# Side-chain swaps in a minibinder against a DUF1993 protein

The target was a DUF1993 domain-containing protein from Lasiosphaeriaceae.

Target sequence: MAPINLYDSTISLYDKAFSSLIAVLEKAKLETPEKVAALPSARLIDDMLPLTMQVAIASSIAKKTIERLLPARAPLRVWADDEKTLDELINRAKETQELLATVSREDLDGLEDNDVQLAMGKVTVDTTAYGYVFGYSLPNIFFHVSTAYAILRKEGVPVGKLDYLVPFLSPYKKSEA

Starting binder sequence: MSKEERREELERELEEIEEEKREEEDPLLKEFNRLESSPNPNGPELDPILDEFFITEGEYDRKMYDVKLQLFELDK

This is the structural model for those sequences.
Amino acid sequence: MAPINLYDSTISLYDKAFSSLIAVLEKAKLETPEKVAALPSARLIDDMLPLTMQVAIASSIAKKTIERLLPARAPLRVWADDEKTLDELINRAKETQELLATVSREDLDGLEDNDVQLAMGKVTVDTTAYGYVFGYSLPNIFFHVSTAYAILRKEGVPVGKLDYLVPFLSPYKKSEA
Amino acid sequence: MSKEERREELERELEEIEEEKREEEDPLLKEFNRLESSPNPNGPELDPILDEFFITEGEYDRKMYDVKLQLFELDK
Repeated sequence: MAPINLYDSTISLYDKAFSSLIAVLEKAKLETPEKVAALPSARLIDDMLPLTMQVAIASSIAKKTIERLLPARAPLRVWADDEKTLDELINRAKETQELLATVSREDLDGLEDNDVQLAMGKVTVDTTAYGYVFGYSLPNIFFHVSTAYAILRKEGVPVGKLDYLVPFLSPYKKSEA
Repeated sequence: MSKEERREELERELEEIEEEKREEEDPLLKEFNRLESSPNPNGPELDPILDEFFITEGEYDRKMYDVKLQLFELDK
């Protein structure tokens, strides 16, 4: 049984999360082209952020995770957070995957107990890389990825759980001749 | 300007932007903490404050990016 490590818990997993986002956004374009113009501003409920910001925040969490785990890599790119179309959201997800791809397994191996400090106004929160990932980064990114999926489903895009899950399942399929 | 003087100038500029960020974020965090500490915290009332905090984080990331990039390039 492979040990749980930072690379598999962040880079590899988050890359699959963005593949999942791309898959469901592409399905919206293919299966419900009449909805494409309205989807970016769609929300689950009035006081929750629209699809554009769900994707933007998920993307920003992934970028911030790299900066916090590998501070020598900061500053990484910034986005204007002004995406207005599904194509722009798909592009942002792909750009986020490109950023994730710059980090190797060797970059993160052994850093699990490294200190991570989070500035919260005038207060500093001290945690470990594992504490940060499993207590904040991971649950937060999946909250926004799942919310983006739910917005699409609510708006009538014919996405199901399998559309969401396939990118996570593919690496674990046995290869048979 | 010497490399050291330029570094000091960029660090001063960054600290000024970070102070502005803290001044903008602190009222949001105080209001969040006030509401969250009530006997029956209301999740939907709290969420717009969190959203504004994250949006503010993005705004200041953009303001600081050029300064941080220049510091990174200076140390190359």

All structures and binding outcomes described here were computed predictions, not measurements.

## The binder's second helix and the target loop around Val78

The first trial swapped binder Asp51 to Gln and Arg62 to Met, giving a large loss in predicted affinity. Asp51 had rested against target Leu49, while Arg62 had lain over target Val78 and Ala80, hydrogen bonded to the Trp79 backbone and formed a salt bridge with Asp81. Methionine cannot replace those polar interactions, but the variant could not be placed reliably, and neither swap was isolated. The starting design remained the reference, meaning the best design so far and the basis for the next trial.

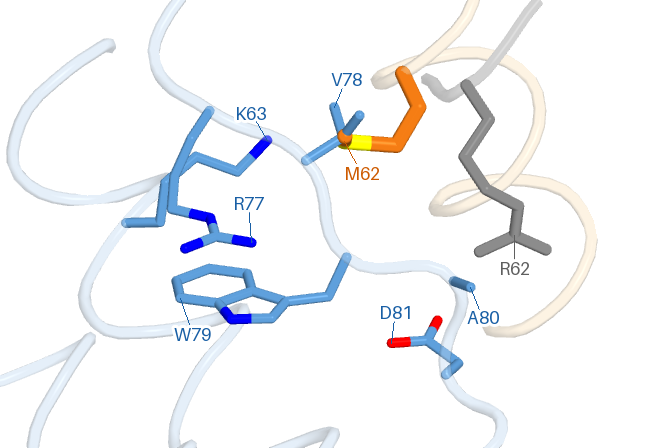
Arg62 to Met, overlaid on the earlier pose near target Val78, Trp79, Ala80 and Asp81, with the old side chain gray, the new one orange and target residues blue. Dashes in these pictures mark polar contacts in a single prediction; the text follows the consensus of the predictions, so the two can differ.

Binding was next examined with binder Ile55 swapped to Gln and Tyr65 to Met, and the predicted result was a large loss. Ile55 had only grazed target Met53, whereas Tyr65 had lain along the target loop from Pro75 to Val78. Removing that broad ring seemed the likelier cause, although no dependable complex emerged to support this.

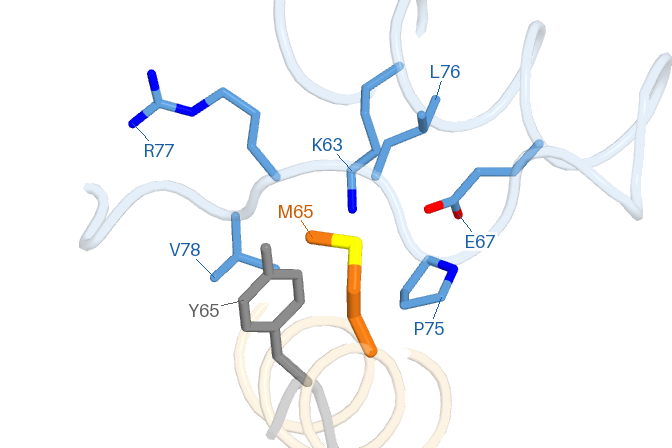
Tyr65 to Met, overlaid on the earlier pose beside target Pro75, Leu76, Arg77 and Val78.

In the modelled complex, the variant with binder Phe54 to Tyr and Phe72 to Trp bound more favorably than the reference. Phe54 had merely brushed target Tyr136, but Tyr54 settled against target Met53, Ile57, Ser60 and Asp81, hydrogen bonding to the last two. Its hydroxyl appeared to anchor the ring at a site that offered both nonpolar surface and polar partners. Trp72 found no lasting contact, and binder Leu29 gained one with target Val123. The contacts pointed to Tyr54 without proving it responsible, and both swaps were carried forward.

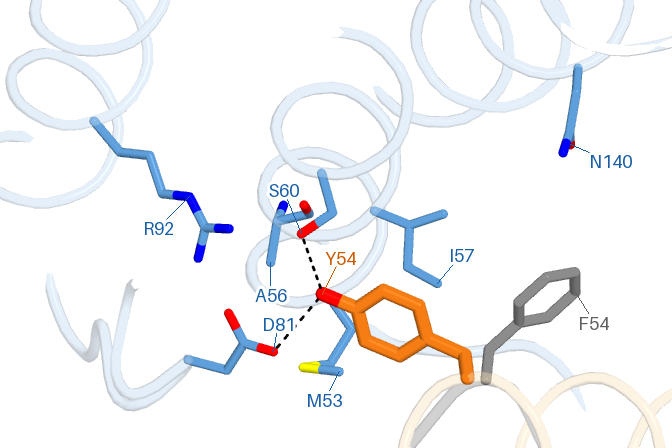
Phe54 to Tyr among target Met53, Ile57, Ser60 and Asp81.

## The Met120 region and the target's helical face

The computed verdict on binder Leu29 to Val was improved binding. This first-helix residue had touched target Met120 and Val123, and the shorter valine kept only Met120. Binder Asp26 also lost a salt bridge to target Lys122, while binder Lys21 and Asp61 came near like charges on target Lys64 and Glu67, respectively. These changes did not explain the gain, but Val29 entered the reference.

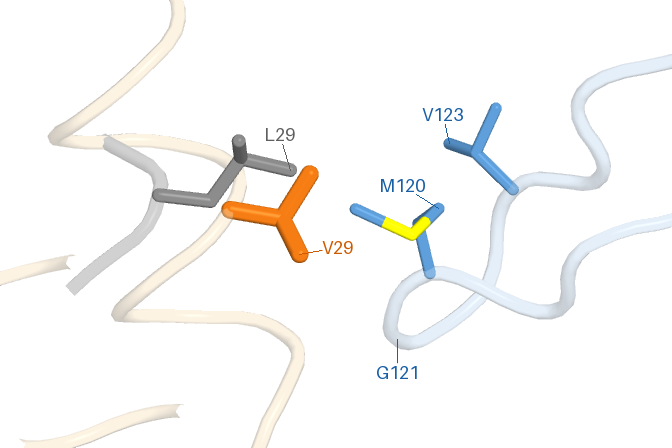
Leu29 to Val beside target Met120, Gly121 and Val123.

Swapping binder Tyr54 to Leu and Tyr65 to Phe produced a large drop in predicted affinity. No binding arrangement could be assigned with confidence. Leucine could not supply the hydrogen bonds to target Ser60 and Asp81, whereas phenylalanine retained a ring for the target's Pro75 loop. Position 54 thus underwent the more drastic change, though both may have contributed, and neither swap was kept.

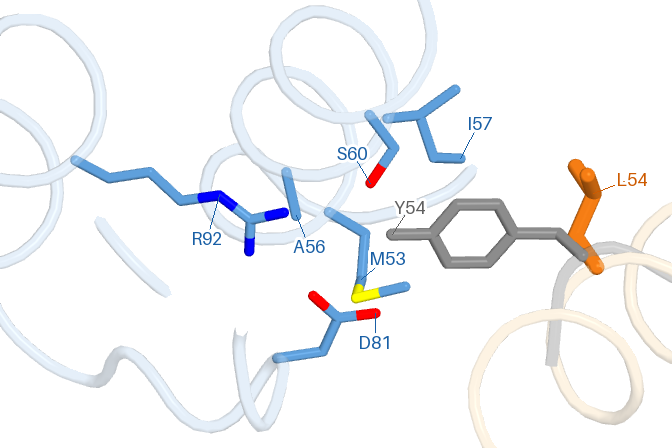
Tyr54 to Leu, overlaid on the earlier pose among target Met53, Ile57, Ser60 and Asp81.

When binder Arg22 to Val and Leu69 to Val were examined together, the result was a predicted gain over the reference. Arg22, in the first helix, had contacted target Gly121, and Val22 reached Lys122 as well, perhaps because a neutral side chain sat more easily beside lysine. In the second helix, Val69 met target Pro75, where Leu69 had lacked a steady partner. Binder Arg62 recovered its contact with target Ala80 and its salt bridge to Asp81, and binder Trp72 gained target Ala74. Both valines were retained.

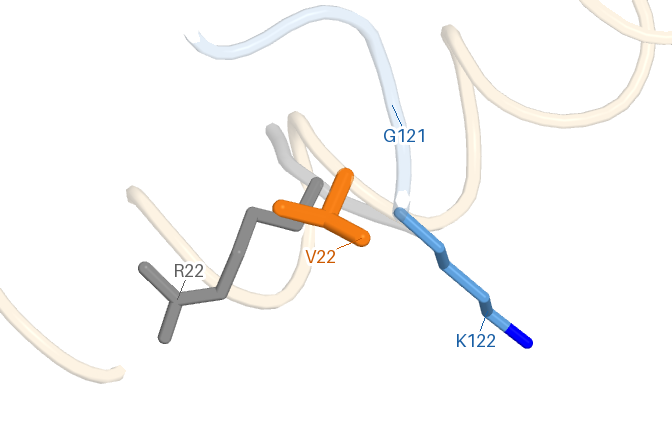
Arg22 to Val next to target Gly121 and Lys122.

The variant carrying binder Phe53 to Tyr and Glu57 to Arg bound far less favorably in the prediction. Phe53 had leaned on target Met120, and Glu57 had paired with target Lys64. Arginine would face a like charge, and the added hydroxyl might suit methionine poorly. With the variant's placement uncertain, both explanations remained inferences, and the reference stood.

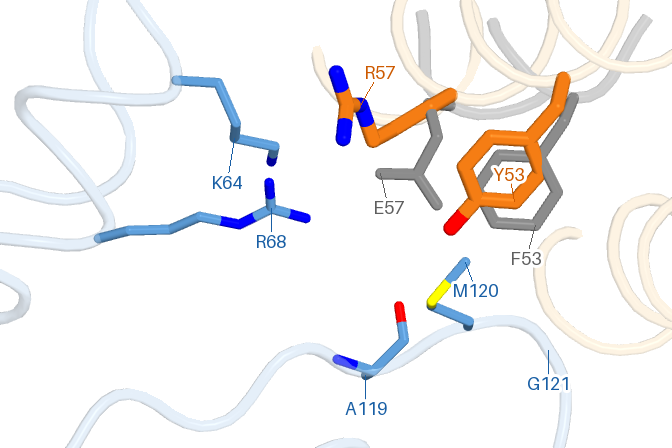
Glu57 to Arg and Phe53 to Tyr, with target Lys64, Arg68 and Met120.

## Aromatic side chains near target Pro75 and Ser60

For binder Asp51 to Glu with Tyr65 to Phe, the verdict was reduced predicted binding. Glu51 still touched target Leu49, and Phe65 still covered target Pro75 to Val78. The losses lay elsewhere: binder Glu25 gave up a hydrogen bond to the target Gly121 backbone, binder Arg62 its salt bridge, and binder Val69 its contact with Pro75. Binder Asp61 also moved back toward the like charge of target Glu67. These conservative swaps may have shifted the whole binder, and both were discarded.

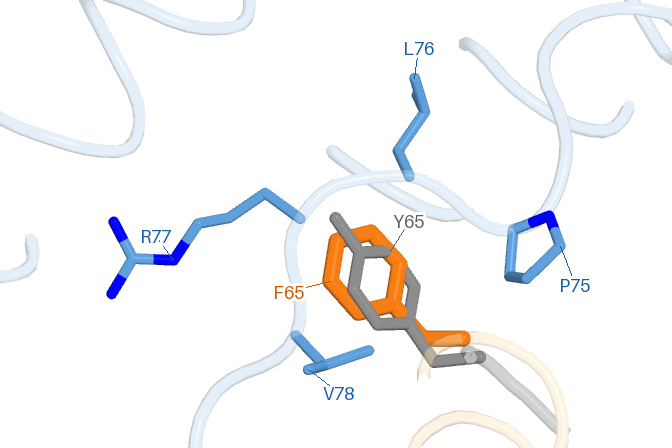
Tyr65 to Phe against target Pro75, Leu76, Arg77 and Val78.

Binder Val29 to Ile with Trp72 to Leu, assessed against the target, showed a loss in predicted affinity. Ile29 kept the contact with target Met120. Trp72 had by then spanned target Arg73, Ala74 and Pro75, whereas leucine reached only Pro75, suggesting that this loop suited a wide, flat side chain. Binder Val22 and Glu25 also lost their hold on target Gly121, as did binder Phe53 on Met120. The reference was unchanged.

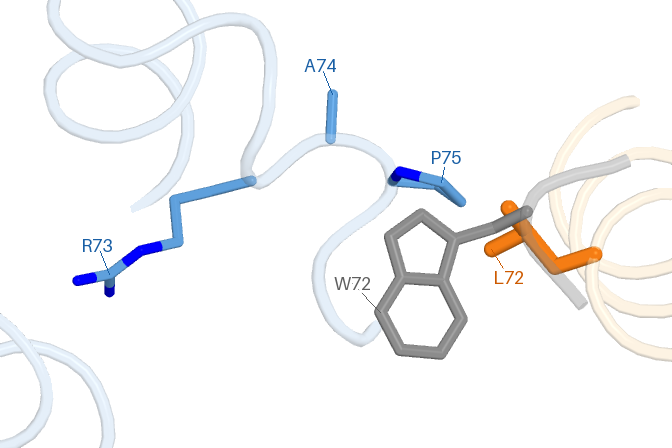
Trp72 to Leu beside target Arg73, Ala74 and Pro75.

The next trial examined binder Glu23 to Tyr, Asp26 to Tyr and Tyr65 to Glu, and predicted binding fell far below that of the reference. Both acids had engaged target Lys122, Glu23 through a salt bridge and Asp26 through packing and a hydrogen bond to its backbone. The swaps removed negative charge beside that lysine and put it where a ring had covered the target's largely nonpolar Pro75 to Val78 stretch. Either change could have been costly, and no trustworthy structure was available to separate them.

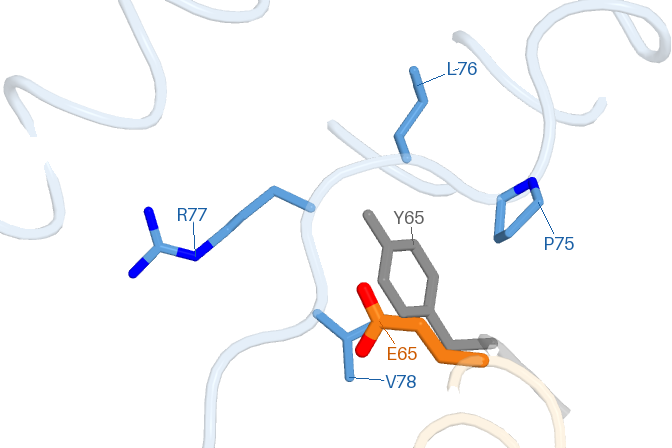
Tyr65 to Glu, overlaid on the earlier pose along target Pro75 to Val78.

As modelled, the variant with binder Val22 to Glu, Tyr54 to Phe and Trp72 to Thr bound less favorably than the reference. Glu22 kept target Gly121 but lost Lys122, Thr72 scarcely reached target Pro75, and binder Val69 parted from that proline. Phe54 left the site around target Ser60 and only skimmed Tyr136 and Asn140, much as in the starting design. This supported an anchoring role for the hydroxyl, although its share of the loss was unknown. None of the swaps was retained.

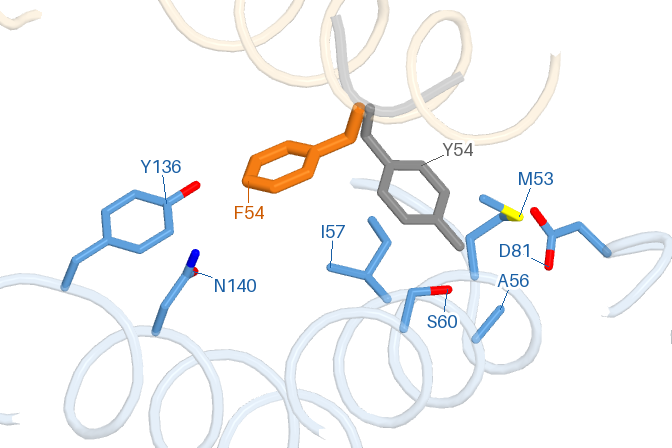
Tyr54 to Phe, with target Ile57, Ser60, Asp81, Tyr136 and Asn140.

## The basic patch around target Lys64 and the Gly121 loop

The prediction for binder Glu25 to Pro with Glu57 to Met was sharply reduced binding. Glu25 had hydrogen bonded to the backbone of target Gly121, and Glu57 had formed a salt bridge with target Lys64. Neither replacement could take over its predecessor's role, and proline may also have distorted the first helix. The variant adopted no convincing position on the target and was set aside.

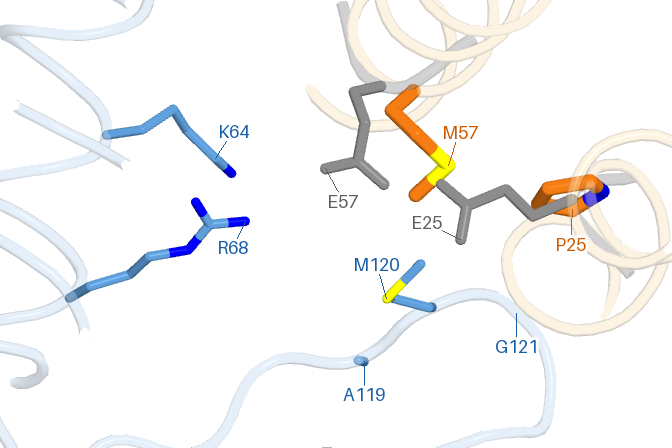
Glu25 to Pro and Glu57 to Met, with target Lys64, Arg68, Met120 and Gly121.

Together, binder Pro27 to Val, Pro48 to Gln and Phe53 to Met gave a gain in predicted affinity. Positions 27 and 48 made no persistent target contact before or after, and binder Met53 lay against target Met120 as phenylalanine had. Binder Glu57 gained packing against target Lys64 and a salt bridge to Arg68, while binder Lys21 no longer sat close to Lys64. Against this, binder Asp26 lost its hydrogen bond to target Lys122, and binder Arg62 its salt bridge to target Asp81. Removing prolines may have made both helices more regular, but no swap was tested alone. All three joined the reference.

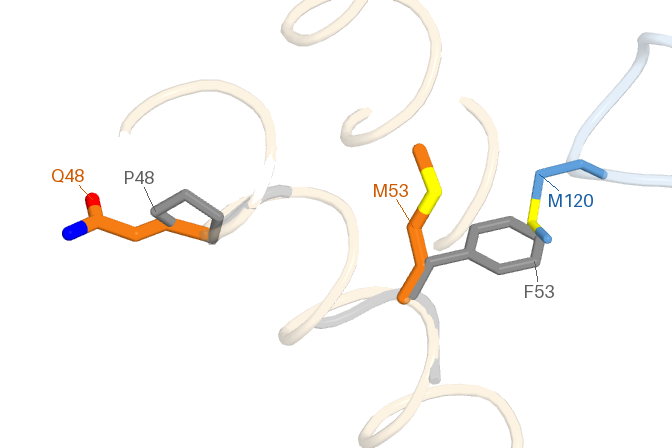
Phe53 to Met and Pro48 to Gln, shown with target Met120.

Examination of binder Asp61 to Trp with Lys68 to Phe returned a large predicted loss. Asp61 had bridged target Lys63 and Lys64, and binder Lys68 had rested on target Pro75. A bulky, neutral ring could not balance the two target lysines, a plausible cause that the poorly defined complex could not confirm. Both swaps were dropped.

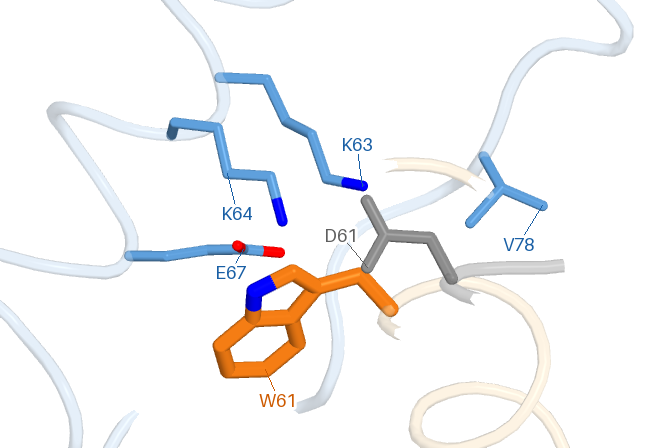
Asp61 to Trp, overlaid on the earlier pose near target Lys63, Lys64, Glu67 and Val78.

In the computed complex, the variant with binder Glu57 to Asp and Arg62 to Phe bound far less favorably than the reference. The shorter Asp57 kept the salt bridge to target Lys64 but lost the packing there and the bridge to Arg68, suggesting that reach mattered alongside charge. Phe62 covered target Val78, Trp79 and Ala80 without arginine's hydrogen bond to the backbone. Binder Met53, Val69 and Trp72 also lost contact with target Met120, Pro75 and Arg73, respectively. The reference was kept.

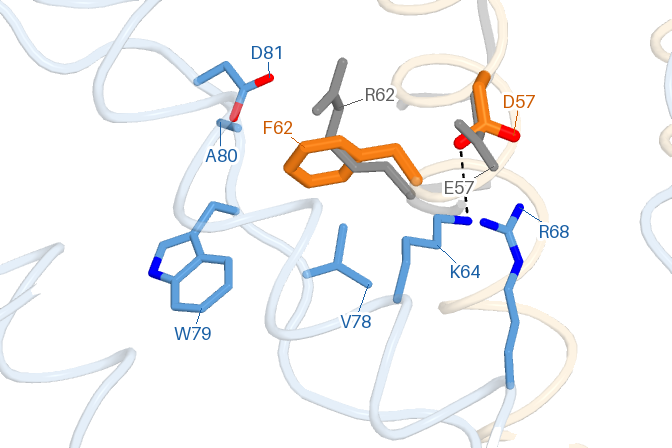
Arg62 to Phe and Glu57 to Asp, with target Lys64, Arg68 and Val78 to Asp81.

The verdict on binder Glu25 to Thr, Asp26 to Gln and Val29 to Leu was much weaker predicted binding. Glu25 and Asp26 had held target Gly121 and Lys122, but their neutral replacements found no stable partner, and Leu29 traded target Met120 for a glancing contact with Gly121. Binder Val22, Met53 and Glu57 lost packing too. Because earlier designs with Leu29 had reached Met120, loss of the acids seemed the likelier explanation. These swaps were not adopted.

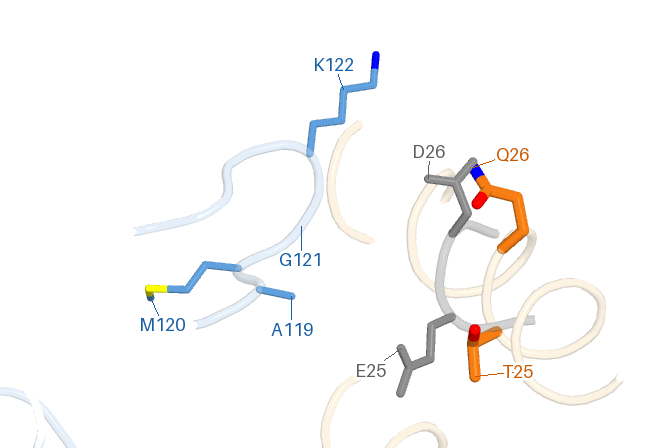
Asp26 to Gln and Glu25 to Thr beside target Ala119, Met120, Gly121 and Lys122.

## The interface as a whole

The best design carried binder Arg22 to Val, Pro27 to Val, Leu29 to Val, Pro48 to Gln, Phe53 to Met, Phe54 to Tyr, Leu69 to Val and Phe72 to Trp. It was predicted to bind far better than the starting design, and its interface was modelled with confidence.

Final binder sequence: MSKEERREELERELEEIEEEKVEEEDVLVKEFNRLESSPNPNGPELDQILDEMYITEGEYDRKMYDVKVQLWELDK

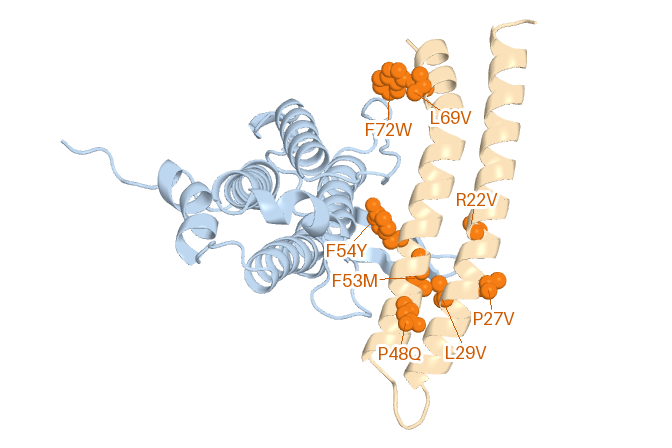
The whole final complex, with the target pale blue, the binder pale orange and side chains that differed from the start as orange spheres.

Since most swaps came in groups, the preferences at individual positions were largely inferred. On the binder's second helix, the predictions favored Tyr54, whose ring met target Met53 and Ile57 and whose hydroxyl could bond to Ser60 and Asp81. They favored acids, binder Glu57 and Asp61, opposite the patch formed by target Lys63, Lys64 and Arg68. The target loop from Ala72 to Ala80 was best served by the broad rings of binder Tyr65 and Trp72, supported by Lys68 and Val69. Binder Arg62 supplied a hydrogen bond to that loop's backbone, although its salt bridge appeared dispensable.

Around target Met120 to Lys122, the predictions favored compact valines at binder positions 22 and 29, methionine at 53 and acids at 23, 25 and 26. They disfavored designs that neutralized or reversed the interface acids, shortened binder Glu57, replaced Arg62 with a nonpolar residue, put proline within a helix, removed the hydroxyl of Tyr54 or Tyr65, or exchanged the rings at 54, 65 and 72 for smaller side chains.